# Editing a nanobody against maltose acetyltransferase

The target is maltose acetyltransferase from Corynebacterium, possibly just one domain: MIASAGWEIAHPIVVGKQAWLGAGVIVLPGVTIGERAVIGAGSVVTHDIPDDTIAYGNPARVIRTANPHTTYEL

The starting binder is a nanobody: QVQLQESGGGLVQAGGSLTLSCAVSGLTYTIYAMGWFRQAPGKEREFVAAIRLKDGSTYYTDSVKGRFTISRDNAKNTVFLQMNSLKPEDTAVYYCAASGLSYYRDQYDERKYHYWGQGTQVTVSS

In silico complex, binder last:
């Protein structure tokens, strides 16, 4: 049942350009998966995954950067 | 690992000024925005200010507009919060935060900040 007036219930999922999600990944509402992020198969993504990172597990954890050093400067 | 360290907090009389600094190190991951949040005792953490690093756009919560200024110094990987005309209501632990996402809409949403400092106490006496 949808709660009555005044509550915000939409929390979109955003998947960044060139992100790669393995088979069977589950993404919770409100999560953003960054550009070029890699999500291992079977992972459950409960929090944002930053750009250019590799994440696995349930809950998914970032295990390393996909780049040796960032290509996007401040 | 991205590490954030706040400094510059302390005790100040109402009407006074403080400058908080946030030094960023361990840039293993790219950051795209930096912000300040604060938490008063017994309250939820709230957004104060943010700056997008690519274009320098700044954002402020209404209660600090005109009194606080966020700025940055890329040469030192440091972000500042200049706080003027301080009020007792500004008393809180102030946290520096950074976003690892190049694209997102809501600078106010703490869930979009992925790296956090340990906080620095600001106390404003009447």
């Amino acid at each position: 049942m949808i709660a009555s007036a005044g509550w915000e219930i939409a929390h979109p999922i955003v998947v960044g350009k060139q992100a790669w999600l393995g088979a069977g990944v589950i993404v919770l509402p409100g999560v953003t998966i960054g550009e070029r992020a890699v999500i291992g198969a079977g992972s459950v993504v409960t929090h944002d995954i930053p750009d250019d990172t590799i994440a696995y597990g349930n809950p998914a954890r970032v295990i390393r950067t996909a780049n040796p050093h960032t290509t996007y400067e401040l | 690992q991205v590490q954030l360290q706040e400094s510059g907090g302390g005790l100040v009389q109402a009407g006074g000024s403080l400058t908080l600094s946030c030094a960023v190190s361990g840039l293993t991951y790219t950051i795209y925005a930096m912000g300040w949040f604060r938490q008063a005792p017994g309250k939820e953490r709230e957004f104060v200010a943010a700056i997008r690093l690519k274009d320098g756009s700044t954002y402020y919560t209404d209660s600090v507009k005109g009194r606080f200024t966020i700025s940055r110094d890329n040469a030192k990987n440091t972000v500042f919060l200049q706080m003027n005309s301080l009020k007792p209501e500004d008393t809180a632990v102030y946290y520096c935060a950074a976003s690892g996402l190049s694209y997102y809409r809501d600078q106010y949403d703490e869930r979009k900040y992925h790296y956090w400092g340990q906080g620095t106490q600001v106390t404003v006496s009447s």

The site lies in target loops, covering V14 to G16, G30 to R36 and D48 to D52. It mixes small nonpolar surfaces with several acidic side chains. The binder starts with Y29 and Y32 of its CDR1 loop touching the target, along with CDR3 residues 100 to 102, K112 and H114. Numbering runs sequentially along each chain, without an antibody scheme.

All structures and outcomes here are model predictions, not experimental measurements. Each variant edits the best binder so far, called the parent, and is compared with it.

## Y29->S / L101->F / K112->R

What happens with a smaller side chain in CDR1 and larger ones in CDR3?

Result: The variant ranks lower and cannot be placed confidently. In the parent, Y29 rests on target T53, V62 and T65, and L101 on target T32, D48 and P50. K112 forms a salt bridge with target D48 and hydrogen bonds to G30 and T32. Arginine keeps the charge but changes the geometry, though any of these edits could be responsible.

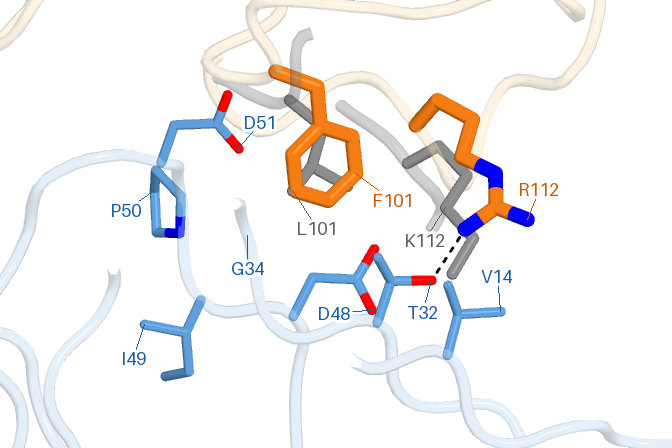
L101->F and K112->R near target T32, D48 and P50, with old side chains gray, new ones orange and target residues blue. Here and below, any dashes link polar atoms that lie close in one sampled model; the discussion ignores those that don't recur across predictions.

## I31->G / G100->R / Y115->F

How does the binder fare when a glycine appears in CDR1, another becomes arginine in CDR3, and Y115 sheds its hydroxyl?

Result: This is a predicted loss, with no reliable pose. Binder I31 and Y115 have little target contact to lose, whereas G100 hydrogen bonds to target D51, backbone to backbone. Moving glycines may alter loop shape, but the contacts do not settle the cause.

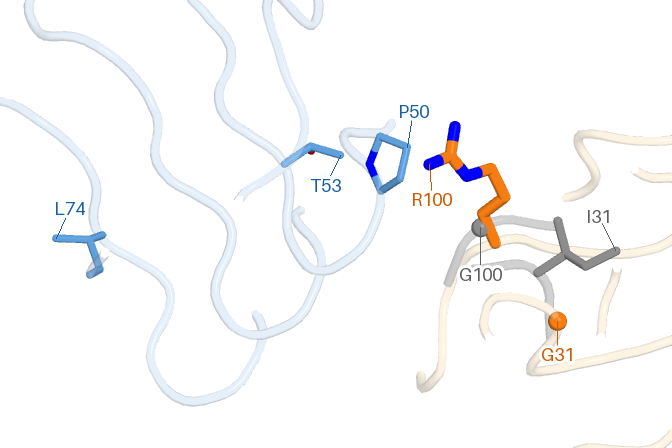
G100->R and I31->G, with target P50, T53 and L74.

## G100->L / D106->V / H114->F

What if three CDR3 positions become more hydrophobic?

Result: The modelled interface improves, and this variant becomes the parent. L100 keeps the backbone bond to target D51 and adds packing on P50. F114 gives up histidine's hydrogen bond to target D48 but lies against both D48 and P50. V106 makes no lasting contact. The pose shifts, and binder Y32 gains a hydrogen bond to target D52. Covering the nonpolar proline ring plausibly helps, although no edit is tested alone.

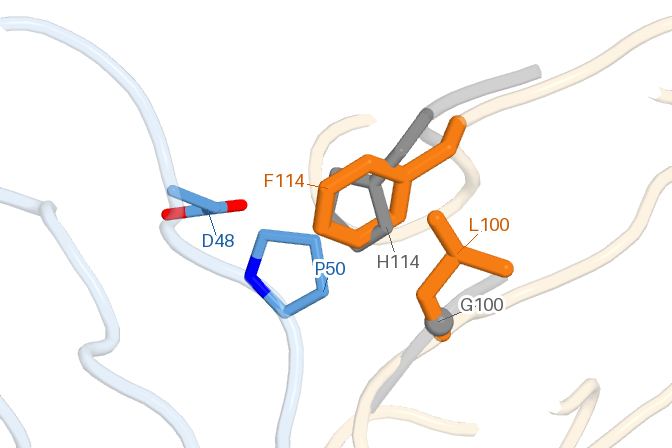
H114->F and G100->L beside target D48 and P50.

## Y29->L / Y32->H / L100->I

Suppose both CDR1 tyrosines shrink and leucine 100 becomes its isomer?

Result: Predicted affinity is far lower, and the pose is uncertain. Histidine may be too short to reproduce binder Y32's bond to target D52. Isoleucine branches next to the backbone, which could disturb position 100's bond to target D51.

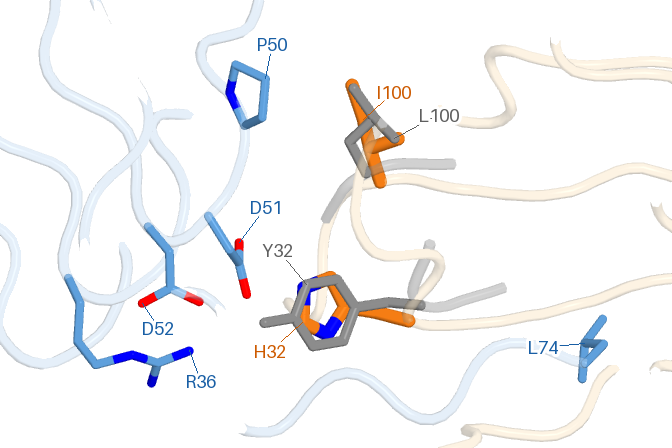
Y32->H and L100->I near target P50, D51 and D52.

## Y29->H / Y32->L / F114->I

How do smaller side chains serve in place of three aromatics?

Result: The variant ranks far lower, with no dependable placement. Leucine cannot offer Y32's hydrogen bond to target D52, and isoleucine lacks the flat face that F114 lays on target D48 and P50. Y29's packing is also at stake, so the blame cannot be assigned.

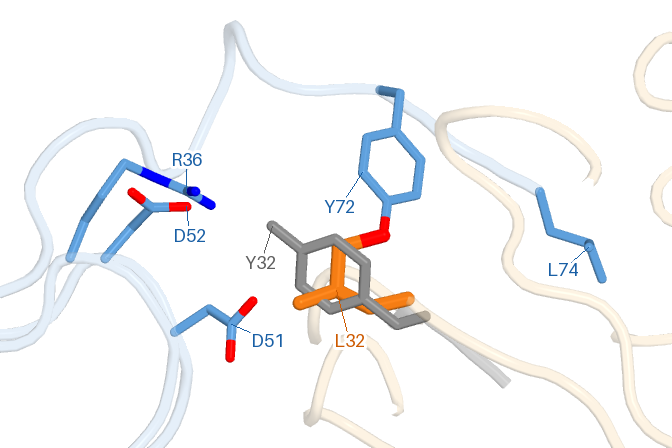
Y32->L with target R36, D51 and D52.

## Y29->A / L100->F / F114->T

What if the phenyl ring moves from position 114 to 100 while Y29 is trimmed?

Result: The modelled interface deteriorates. F100 covers target D48 and P50 and keeps the D51 backbone bond, but A29 and T114 make no stable contact. The shifted pose also brings binder K54 near target R36, a like charge. The new ring apparently cannot offset the other changes.

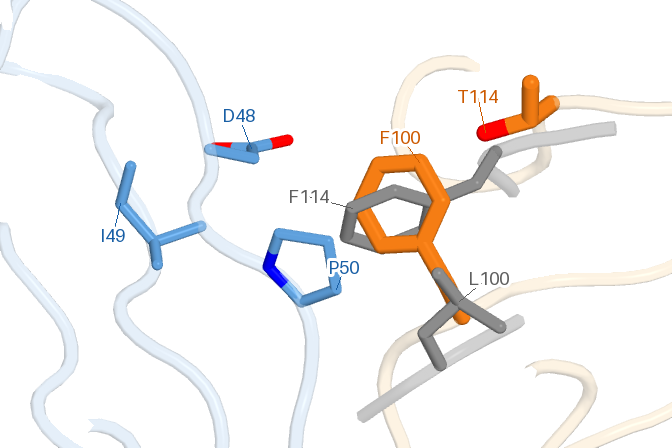
L100->F and F114->T beside target D48, I49 and P50.

## L27->R / Y29->A / K112->A

What follows when CDR1 gains a charge and loses a ring, while CDR3 loses a charge?

Result: A large predicted loss follows, without a trustworthy pose. Binder L27 only grazes the target in the parent. Alanine at 112 can supply neither the salt bridge to target D48 nor the side-chain bonds to G30 and T32. That is a likely cost, though not isolated here.

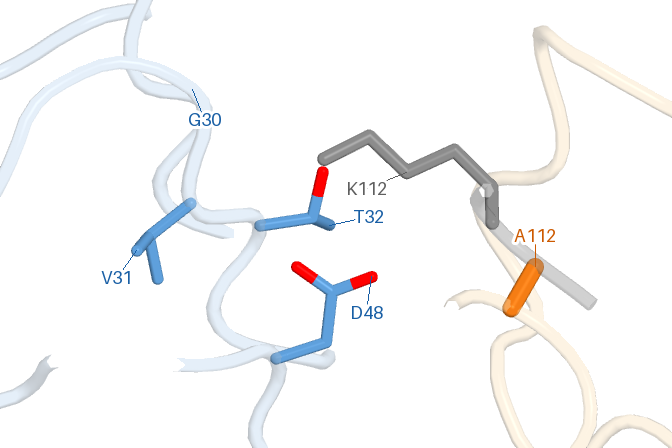
K112->A with target G30, T32 and D48.

## Y32->K / L101->F / F114->H

How does lysine at 32 fare alongside a bulkier 101 and the original histidine at 114?

Result: It ranks far below the parent, and no convincing pose emerges. Phenylalanine may crowd the spot where L101 meets target T32, and histidine may give up F114's packing on target P50. Without a pose, lysine's effect near target D52 is unreadable.

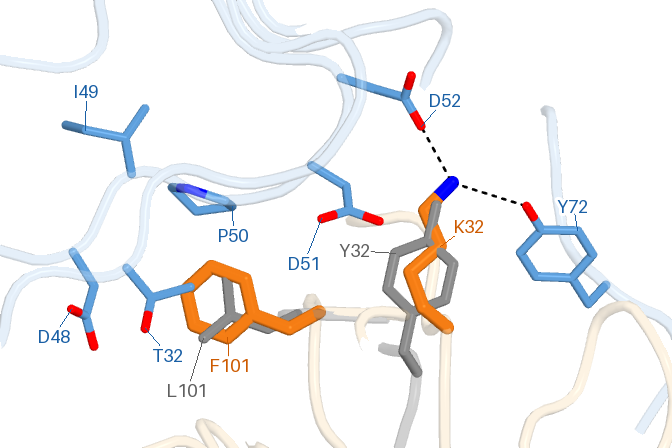
L101->F and Y32->K near target T32, P50, D51 and D52.

## Y32->H / L101->R / R111->S

What if an arginine enters at 101 and another leaves 111, with histidine at 32?

Result: The predicted loss is large, and the binder's position is unresolved. The edits put a charge where L101 touches target T32, remove the arginine that bonds to target H11, and shorten the side chain reaching target D52. Each could contribute.

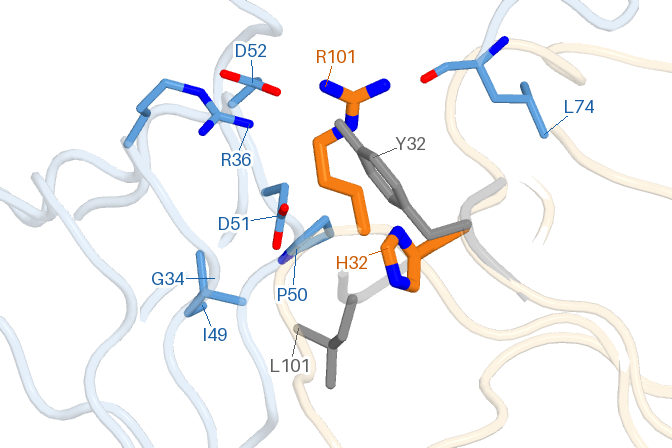
L101->R and Y32->H laid onto the parent's pose, near target P50, D51 and D52.

## Y32->K / L101->F / Y103->L

How do the same lysine and phenylalanine behave with leucine at 103?

Result: Predicted affinity is much lower, again without a credible pose. Binder Y103 lies on target V14 in the parent, and leucine may fit there differently. Every variant with L101->F has lost so far, which casts suspicion on it, but it always has companions.

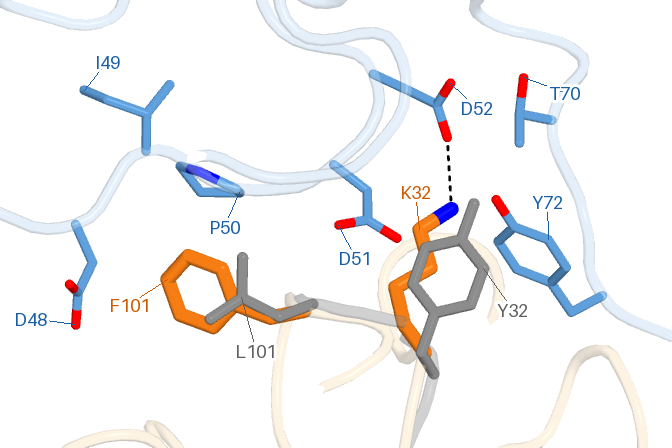
L101->F and Y32->K with target D48, P50, D51 and D52.

## I31->V / S102->Y / K112->D

What comes of trimming I31, enlarging S102 and reversing the charge at 112?

Result: The variant falls far down the ranking and has no settled pose. Binder S102 hydrogen bonds to target E35 and D51, in a space that tyrosine may overfill. Aspartate at 112 would face target D48, probably replacing attraction with repulsion.

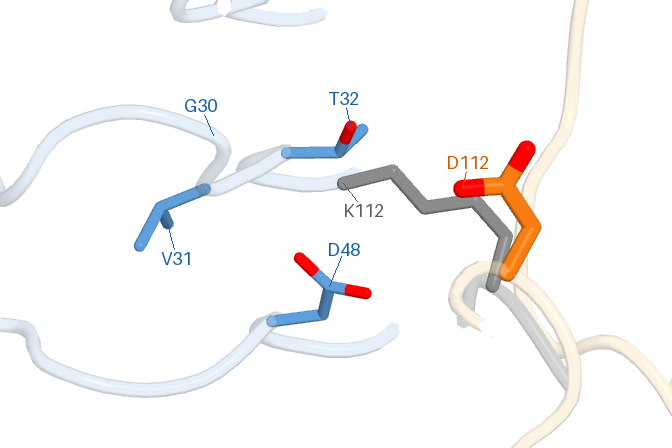
K112->D laid onto the parent's pose, with target G30, T32 and D48.

## T30->N / I31->L / S102->G

What do two modest CDR1 swaps do when serine 102 loses its side chain?

Result: The variant ranks lower. Binder N30 picks up packing on target T71, and L31 stays out of steady contact. G102 keeps the backbone bond to target D51 but loses the hydroxyl's bonds to E35 and D51. That loss is the likeliest explanation, since hydroxyls pair well with carboxylates.

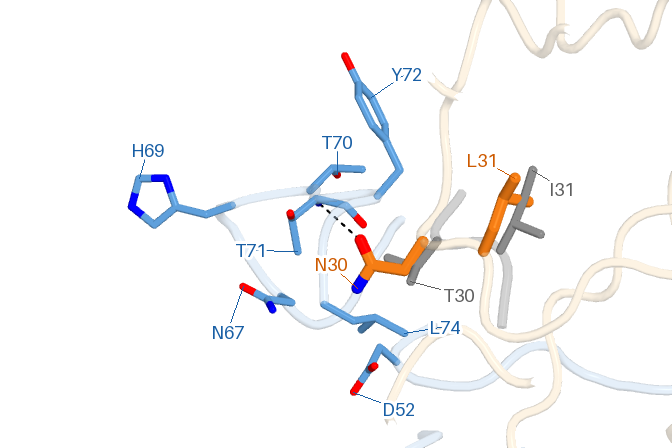
T30->N and I31->L near target N67, T70 and T71.

## Y29->V / Y32->K / R52->N

What about lysine at 32 with valine at 29 and an arginine removed from CDR2?

Result: A large predicted gain makes this the new parent. Binder K32 still packs on target D51 and forms a salt bridge with D52, despite the like charge of target R36 nearby. V29 gives up tyrosine's packing and only brushes target Y72, while N52 has no steady contact.

In the shifted pose, binder L27 meets target Y72 and E73, binder N77 bonds to the backbone of target L74, and F114 leaves target D48. The salt bridge and repositioning may both help. Y29 is evidently replaceable, and the earlier losses with K32 probably depend on its companions.

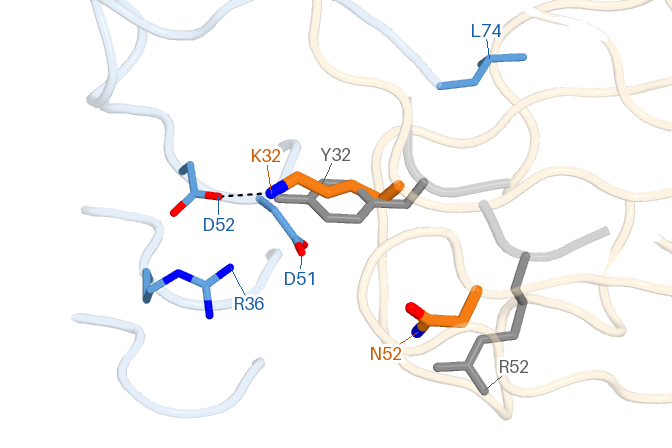
Y32->K and R52->N, with target R36, D51 and D52.

## Y103->I / Y104->D / Q107->L

What happens when CDR3 trades two tyrosines and a glutamine for aliphatic and acidic side chains?

Result: Predicted affinity is higher, and these edits carry forward. I103 extends position 103's packing from target V14 to G16 and E35, while D104 and L107 make no steady contact. As the pose moves, binder R105 and V106 settle on target V14, and binder K54 forms a salt bridge with E35. Binder V24 and L27 lose their packing on the target's tail. The compact isoleucine may let the loop sit closer.

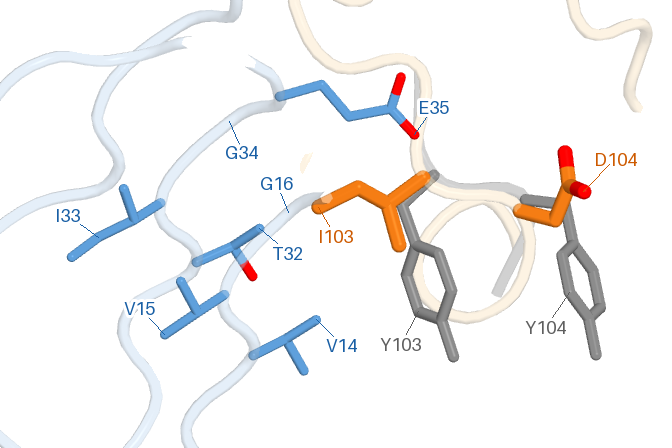
Y103->I and Y104->D near target V14, G16 and E35.

## L100->I / S102->T / I103->L

How do three conservative CDR3 swaps fare together?

Result: The modelled interface deteriorates sharply, leaving no confident placement. Isoleucine and threonine add branching beside the backbone at positions that bond to target D51. Leucine reshapes the side chain lying on target V14, G16 and E35. Shape may matter here even when chemistry is preserved.

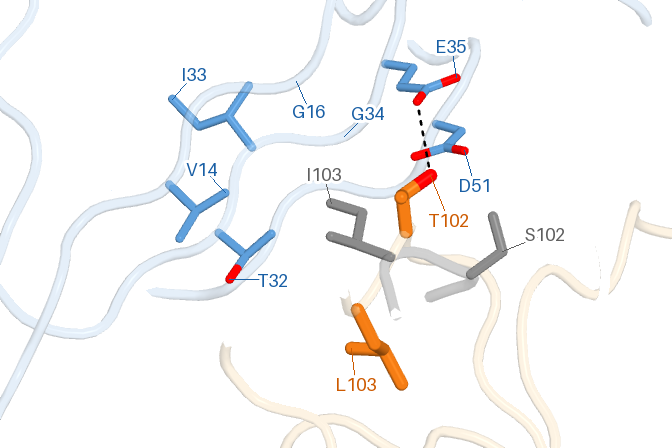
S102->T and I103->L with target V14, G16, E35 and D51.

## K32->R / K54->W / L100->R

What if arginines occupy 32 and 100, with tryptophan at 54 in CDR2?

Result: The variant ranks far lower. R32 keeps the salt bridge with target D52, and R100 keeps the contacts with target P50 and D51. W54, however, exchanges the salt bridge with target E35 for packing on H69. The pose shifts: binder L101 gains target D48, but R105 leaves target V14 and K112 loses packing on T32 and D48. These losses may outweigh what is retained.

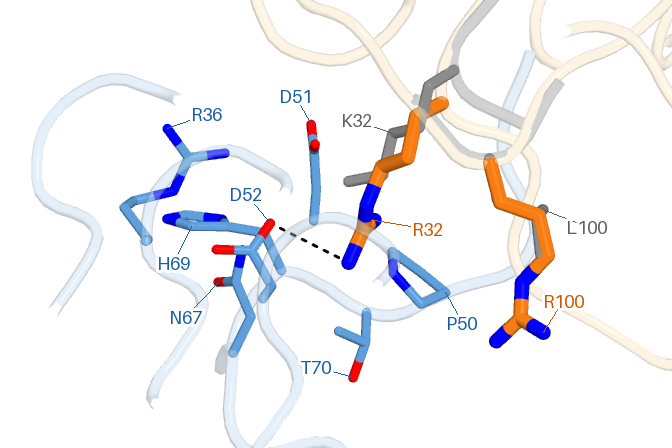
K32->R and L100->R near target P50, D51 and D52.

## K54->D / I103->Y / V106->H

What follows from an acid at 54, tyrosine back at 103 and histidine at 106?

Result: This is a predicted loss. D54 cannot keep the salt bridge with target E35, and Y103 touches only V14. H106 adds packing and a hydrogen bond at target T32, but binder K112 loses its packing there and R105 leaves V14. Binder V24 and L27 regain the target's tail, which apparently does not compensate for weaker contact around E35.

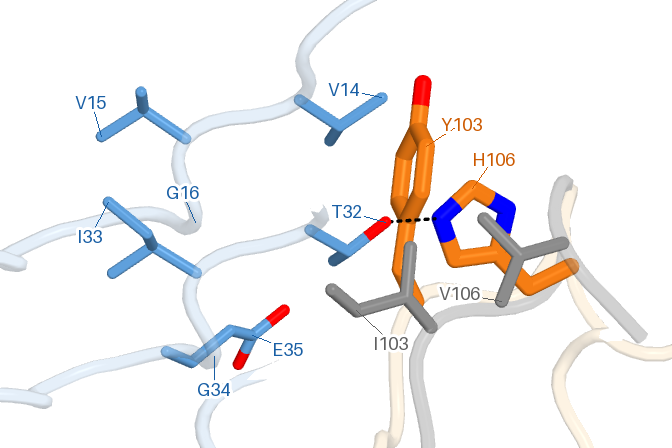
I103->Y and V106->H near target V14, T32 and E35.

## What this target wants from a binder

The best design carries Y29->V / Y32->K / R52->N / G100->L / Y103->I / Y104->D / D106->V / Q107->L / H114->F. It ranks far above the start and has a confidently predicted interface.

Its sequence is: QVQLQESGGGLVQAGGSLTLSCAVSGLTVTIKAMGWFRQAPGKEREFVAAINLKDGSTYYTDSVKGRFTISRDNAKNTVFLQMNSLKPEDTAVYYCAASLLSIDRVLYDERKYFYWGQGTQVTVSS

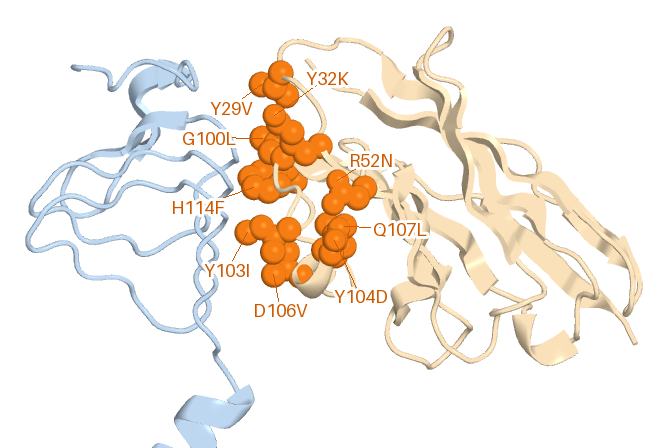
The whole final complex, with the target pale blue, the binder pale orange and side chains that differ from the start as orange spheres.

The predictions favor positive side chains facing the target's acids: binder K32 at D52, K54 at E35, and K112 at D48, where it also bonds to target G30 and T32. They favor a small hydroxyl at binder 102 for target E35 and D51, with the backbones of 100 and 102 also bonding to D51.

Nonpolar packing completes the modelled interface. Binder L100, L101 and F114 cover target P50, with L101 also on T32. Binder I103, R105 and V106 gather on target V14.

The predictions argue against acids at binder 54 or 112, stripping the side chain from 102 or 112, bulkier residues at 101 or 102, and isoleucine at 100. Because the edits always come in groups, these preferences are inferences, and a residue that loses in one combination can belong to a gain in another.